Student: How does the starting minibinder sit on its target, the ribonuclease P protein component from Alphaproteobacteria?

Target: MSKVKKLVGRLKKRSEFINVTANGKKWVTHGFILVANAQREKSKPDLEYLPRVGFTATKKIGNSVVRNKAKRILRAISQEVLTSSNTPAWDYVIIARKTLTTSNYEDLKKDFRWAIKKLEAKIV

Starting design: QEVINADELLEEFPENAEIEPFYFDDDGEPVEVEPSPALDREYIRLIRRMLRRLRAQGGTGEIDDDQ

The two are predicted to dock like this:
Amino acid sequence: MSKVKKLVGRLKKRSEFINVTANGKKWVTHGFILVANAQREKSKPDLEYLPRVGFTATKKIGNSVVRNKAKRILRAISQEVLTSSNTPAWDYVIIARKTLTTSNYEDLKKDFRWAIKKLEAKIV
Amino acid sequence: QEVINADELLEEFPENAEIEPFYFDDDGEPVEVEPSPALDREYIRLIRRMLRRLRAQGGTGEIDDDQ
């Protein structure tokens, strides 16, 4: 089987971020907080089992250079982790902590996979 | 298993925090979204509520909010 490149959907409205955060299961890591909602709100018929992701941070994490780095890191780790073959098709929110941009990239990915695994065990 | 300091987390997300959502379209391009101060305040309150639960649970990584 060739290298799988799955699409990752986006949360596009503040109400979606609020819904996931209010109803989802949560795991805190050193660099971010992961929220995952397995009981997705019924919207249009699912776009074929795509995970969706949203990112957010406070402006306290740093200046514009730091915040742009955070955007790149979050986009990169989510694309790599959420497209893995066994990743649940849930709605995810990743809330950046101020330590995100100074954290080791491979550690961030490991923490993300670990967080998903822990949340998966709670939901199944 | 790292112990999370919930008091430090609450300081990272004060009630008056300015939330900056990072919106991207399906192609991964940044998208500007109209400001919504009321929804952003609601969101920070939700974040703070979950962090207070973490503190009550002794600061582990998992937040149990099914009770």

Tutor: Its first strand pairs with the target's strand at F55 and A57, while its second helix lies across target F17, I18 and T21. Several acidic side chains meet target lysines and arginines. All structures and binding effects here are computed, not measured. Substitutions are always in the binder, and the partners they touch are the target's.

Student: The first trial is E12R+F13N+Y43F. E12 forms a salt bridge with target R97, F13 packs against I33, T58 and I95, and Y43 hydrogen-bonds to T21.

Tutor: This is a far poorer predicted binder, with no reliable placement on the target. Charge reversal, lost hydrophobic packing or the missing hydroxyl could each contribute.

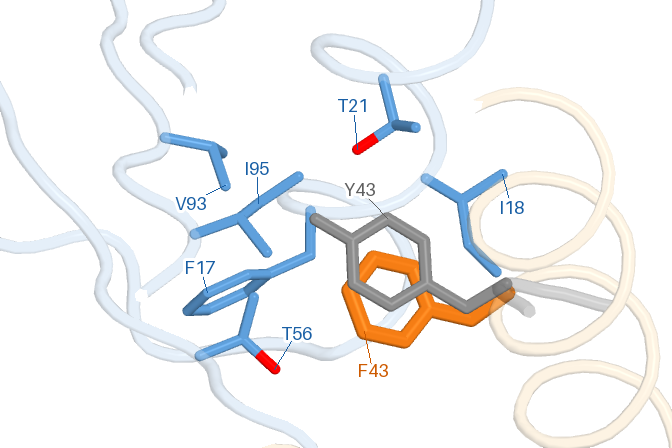
Y43F near target F17, I18, T21 and T56, with the old side chain gray, the new orange and target residues blue. Throughout, dashed lines are the polar contacts of just the one model drawn; the text counts only contacts that most of the models share.

Student: What about L9R+P14A+E18L? L9 touches target V28 and R97, P14 touches K60, and E18 pairs its backbone with K59.

Tutor: It ranks lower than the start. L18 keeps the backbone bond, but R9 and A14 make no lasting contact. Binder F13 also loses T58 and I95, suggesting that this region loosens.

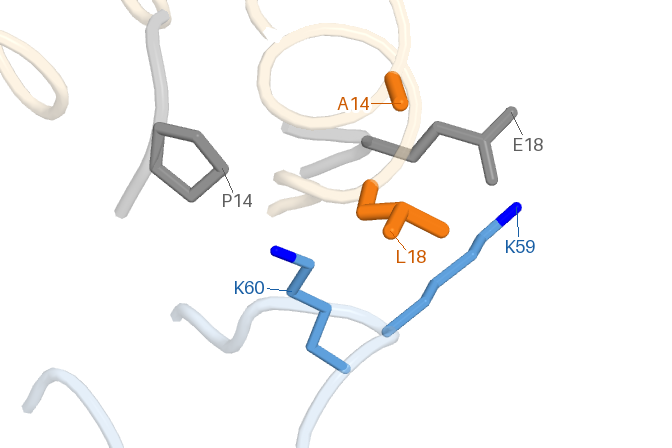
E18L and P14A beside target K59 and K60.

Student: And A17D+E42H+Y43F+M50L? A17 touches target T58, E42 touches I18, Y43 bonds to T21, and M50 reaches K26 and I33.

Tutor: The set is predicted to impair binding. D17 gains a hydrogen bond to T58, but F43 loses the T21 bond and I18 contact, and L50 misses I33. The second helix may fit less snugly.

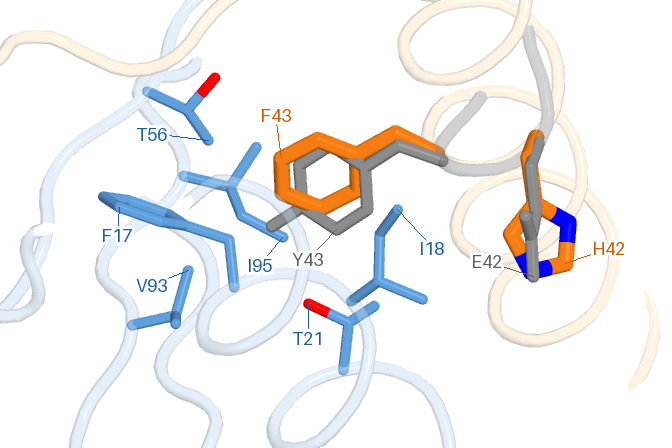
Y43F and E42H near target F17, I18 and T21.

Student: Next is E11Q+E18H+F24M+D26E. E11 and E18 bond through their backbones to target K60 and K59. F24 lies against R10, F55, K71 and R75, and D26 pairs with K12.

Tutor: It ranks about level, so the start stays. H18 keeps the backbone bond, M24 covers most of the same patch, and E26 keeps the salt bridge. Similar chemistry probably suffices.

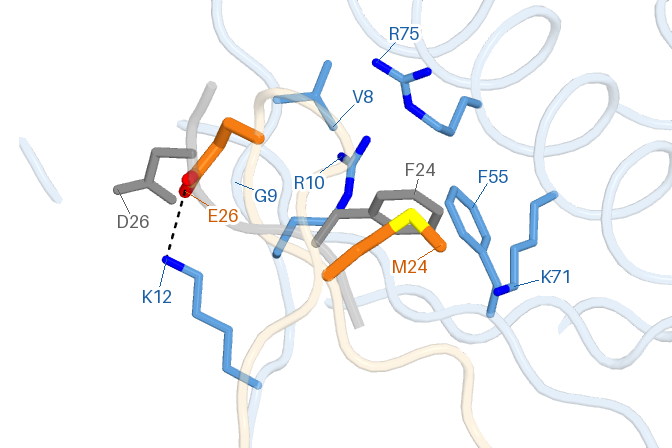
F24M and D26E with target R10, K12, F55 and R75.

Student: What of F24E+P30E+P35W+Y43S? F24 packs against target F55 and nearby basic residues, the prolines graze R75 and R14, and Y43 covers F17, I18 and T21.

Tutor: That is computed to be unfavorable. E24 gains salt bridges with R10 and R75, but loses F55, and S43 hardly reaches the target. The new charge pairs apparently cannot replace the packing of two rings.

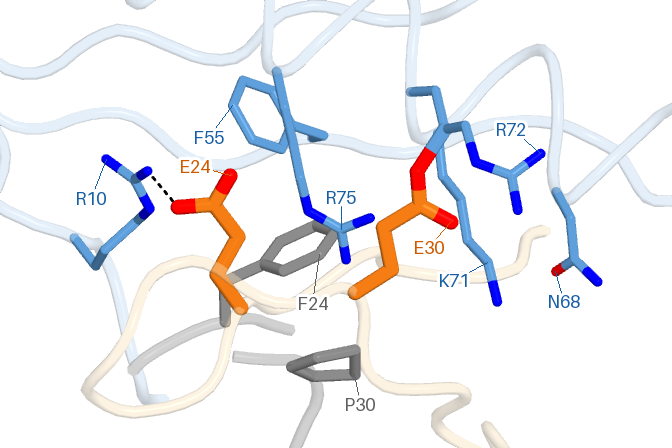
F24E and P30E near target R10, F55, K71 and R75.

Student: Then L54F+G61N? L54, in the second helix, only brushes target V28, and G61, in the tail, has no stable partner.

Tutor: This is a better predicted binder and becomes the running best. F54 packs against K26 and V28, while N61 touches W27 and hydrogen-bonds to the V28 backbone. Both plausibly help secure a lightly used target strand.

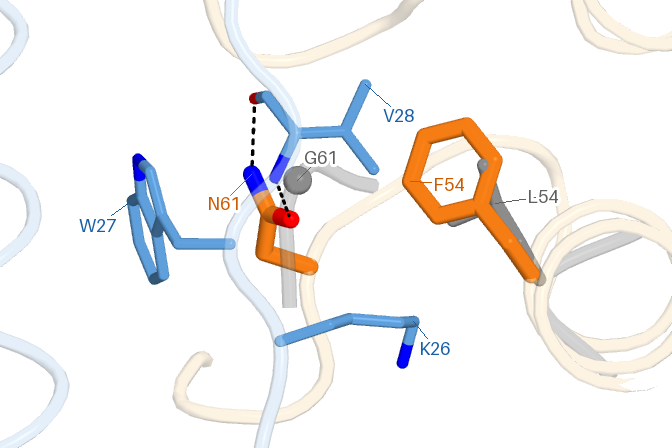
G61N and L54F beside target K26, W27 and V28.

Student: On that design, how about Y23W+L46G? Y23 rests on target K12, K13 and F17, and L46 on I18 and A22.

Tutor: Predicted binding is essentially unchanged, and neither is kept. W23 adds R14, while G46 loses both partners. The effects may cancel, or both may be small.

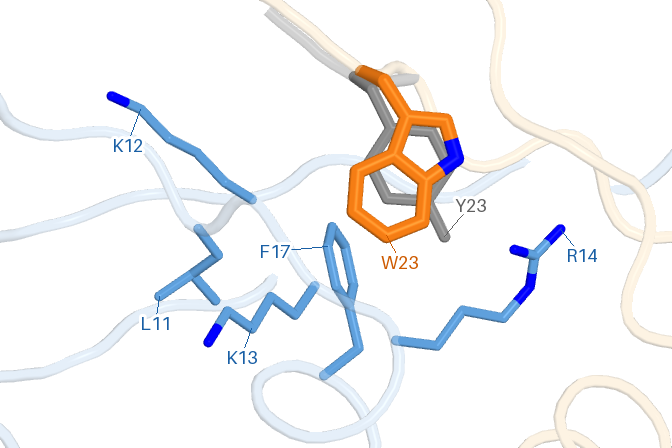
Y23W with target K12, K13, R14 and F17.

Student: And V33A+L51F+N61G? V33 grazes target K12 and R14, L51 grazes I33, and N61 holds W27 and V28.

Tutor: It ranks below the running best. F51 packs against I33 and G61 still bonds to V28, but the W27 contact goes, as does binder F54's contact with K26. A weaker grip on that strand may be responsible.

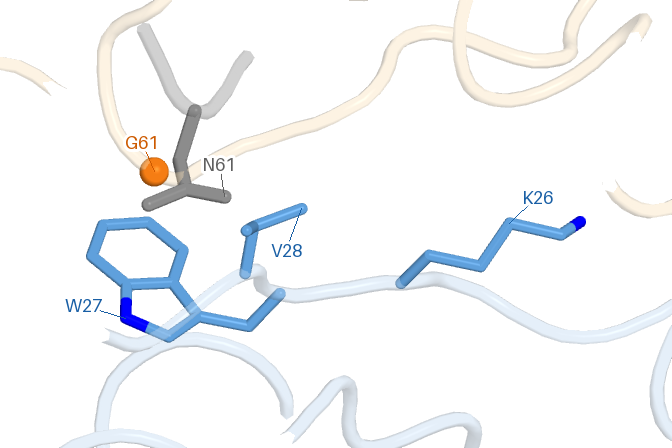
N61G beside target K26, W27 and V28.

Student: Now E12N+I47R+E62K. E12 pairs with target R97, I47 packs against I95, and E62 pairs with K122.

Tutor: These are predicted to impair binding greatly, and the binder shifts. N12 only skims R97, while R47 and K62 have no stable partners. Arginine probably suits the hydrophobic site poorly, and K122 may repel lysine, but their effects are not separated.

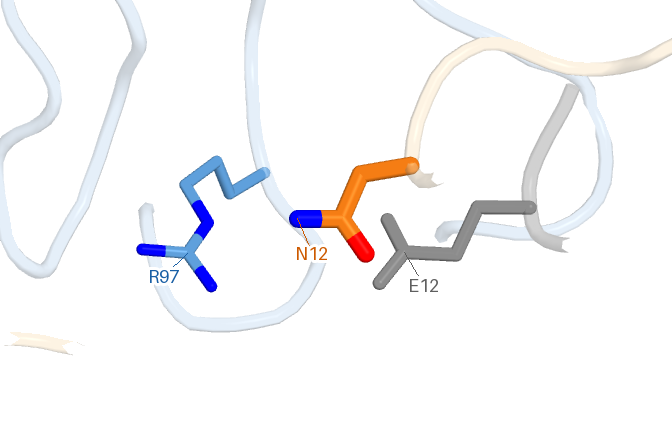
E12N near target R97, with the old binder laid onto the new pose.

Student: What about E18Q+E20D+F22L+L51Q? E18, E20 and F22 make backbone bonds with target K59, A57 and F55. F22's ring also reaches K71 and L74, and L51 brushes I33.

Tutor: It ranks far lower. Q18 and D20 keep their backbone bonds, and D20 pairs with R67 and K71. However, L22 loses the F55 backbone bond and the A57 and L74 contacts, suggesting that leucine anchors the strand poorly.

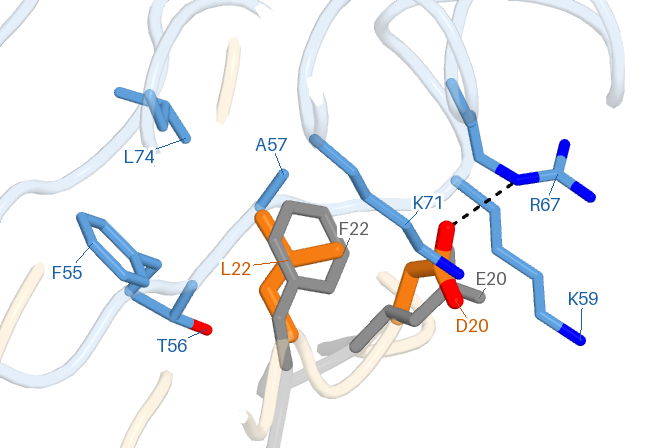
E20D and F22L near target F55, A57, R67, K71 and L74.

Student: And E20A+P21A+F22H+F54L? E20 forms a salt bridge with target R67, P21 skims F17, F22 sits against F55 and L74, and F54 covers K26 and V28.

Tutor: The combination is computed to be highly unfavorable, and no dependable pose emerges. Losing a charge pair and making the neighboring ring smaller and more polar might undermine strand pairing, though F54's packing is removed too.

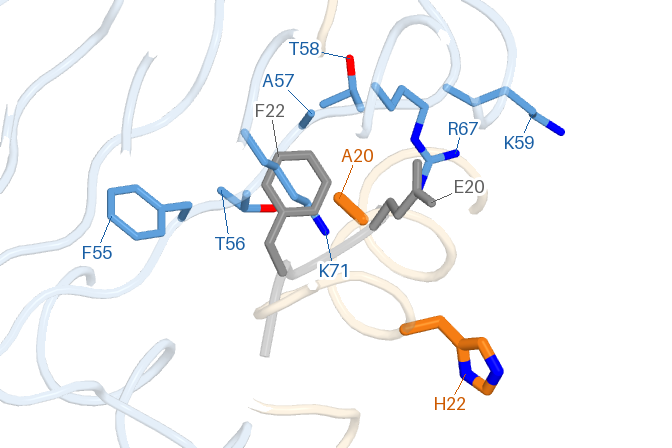
E20A and F22H with target F55, A57, R67 and K71.

Student: Next comes E11R+E12N+P35A. E11 grazes target K60, E12 engages R97 and K98, and P35 grazes R14.

Tutor: This ranks higher and becomes the running best. All three new residues touch only lightly, and the R97 salt bridge is gone. Elsewhere, binder Y23 and F24 gain R10, but the contacts offer no clear explanation. E12N is evidently tolerable in this setting.

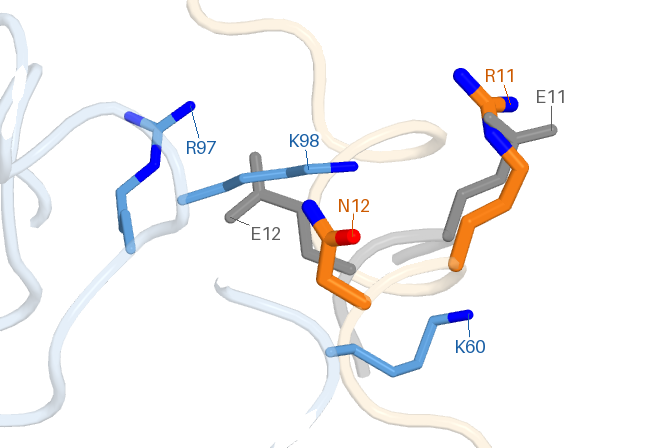
E12N and E11R near target K60, R97 and K98.

Student: From there, F22Y+D40S? F22 packs against target F55, T56 and K71, and D40 pairs with R14.

Tutor: The pair is computed to be roughly neutral and is not retained. Y22 keeps the F55 backbone bond and K71 contact, while S40 lets go of R14. Tyrosine seems an adequate substitute, and that salt bridge looks dispensable.

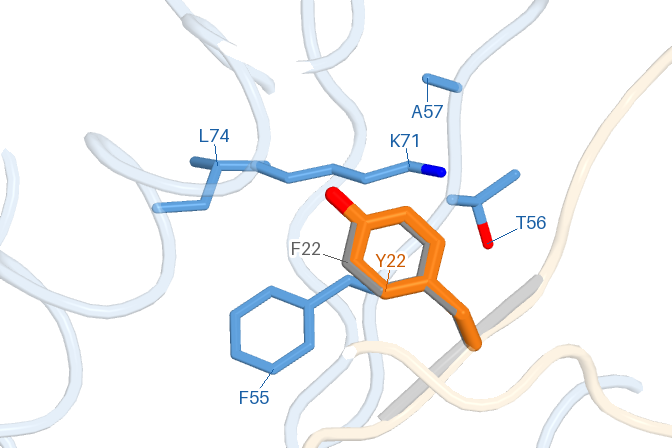
F22Y with target F55, T56 and K71.

Student: What about N12E+P21F+F22W+P30E? N12 skims target T58, K60 and K98, P21 touches R14 and F17, F22 lies against F55, T56 and K71, and P30 touches K71.

Tutor: They are predicted to improve binding, giving a new running best. E12 restores the R97 salt bridge, F21 adds T56, W22 extends to A57 and L74, and E30 pairs with K71. Fuller packing and complementary charge probably help, though no single substitution can be credited.

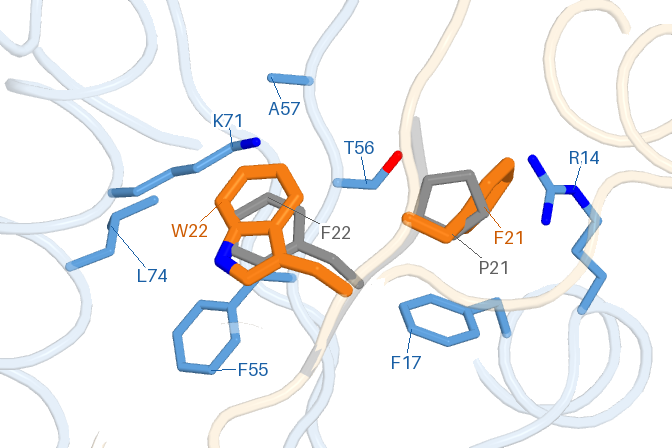
F22W and P21F with target F17, F55, T56, K71 and L74.

Student: And E12W+W22V+A35Q? E12 pairs with target R97, W22 spans F55, T56, A57, K71 and L74, and A35 brushes R14.

Tutor: This is a much poorer predicted binder. W12 finds K60, I61 and K98. V22 keeps the backbone bond, but packs only against K71, so valine is probably too small for the site.

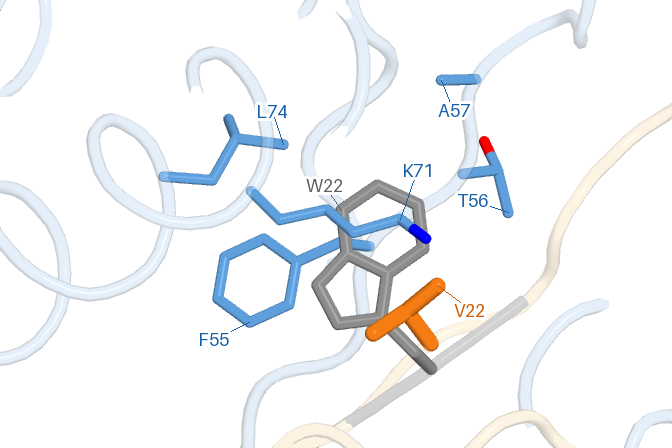
W22V near target F55, A57, K71 and L74.

Student: Then E12L+L39K? E12 engages target R97 and K98, and L39 lies against R14 and I18.

Tutor: It ranks about the same, so the running best stands. L12 packs against K60, I61 and R97 and bonds through its backbone to T58, perhaps offsetting the lost salt bridge. K39 keeps both partners and adds S15.

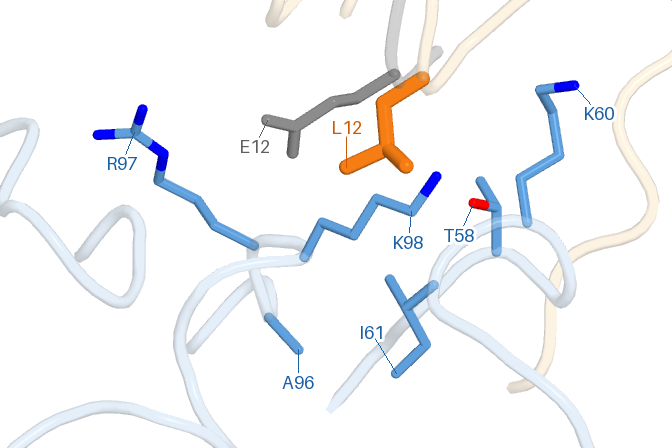
E12L with target T58, K60, I61 and R97.

Student: Which design is best overall?

Tutor: The one carrying E11R+P21F+F22W+P30E+P35A+L54F+G61N. It is a far better predicted binder than the start, with a confidently modelled interface.

Final design: QEVINADELLREFPENAEIEFWYFDDDGEEVEVEASPALDREYIRLIRRMLRRFRAQGGTNEIDDDQ

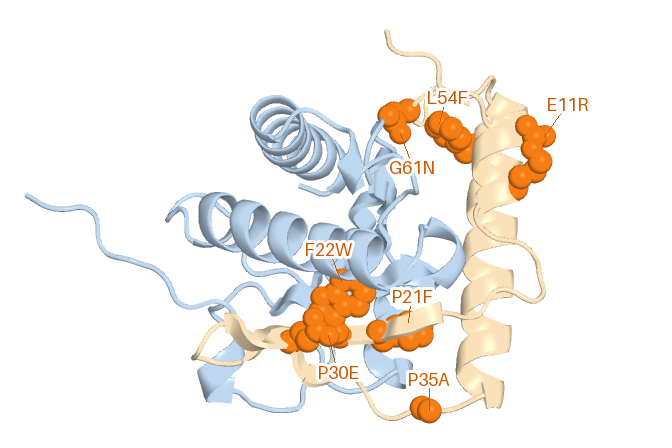
The final complex, with the target pale blue, the binder pale orange and side chains that differ from the start as orange spheres.

Student: So what does this target want from a binder?

Tutor: The predictions favor backbone pairing from binder positions 18, 20 and 22 to target K59, A57 and F55, with a large aromatic at 22 reaching toward L74. Binder F21 and a bulky nonpolar residue at 24 flank it. They also favor keeping binder F13 and I47 against target I95, Y43 against F17 and T21, and F54 and N61 along K26 to V28.

Acids at binder 20 and 30 complement target R67 and K71, while the salt bridges from 12 and 40 appear optional. Since substitutions came in groups, individual roles remain inferences. The predictions argue against smaller side chains at 22, removing Y43's hydroxyl or ring, and trading hydrophobic packing for charge at 9, 24 or 47.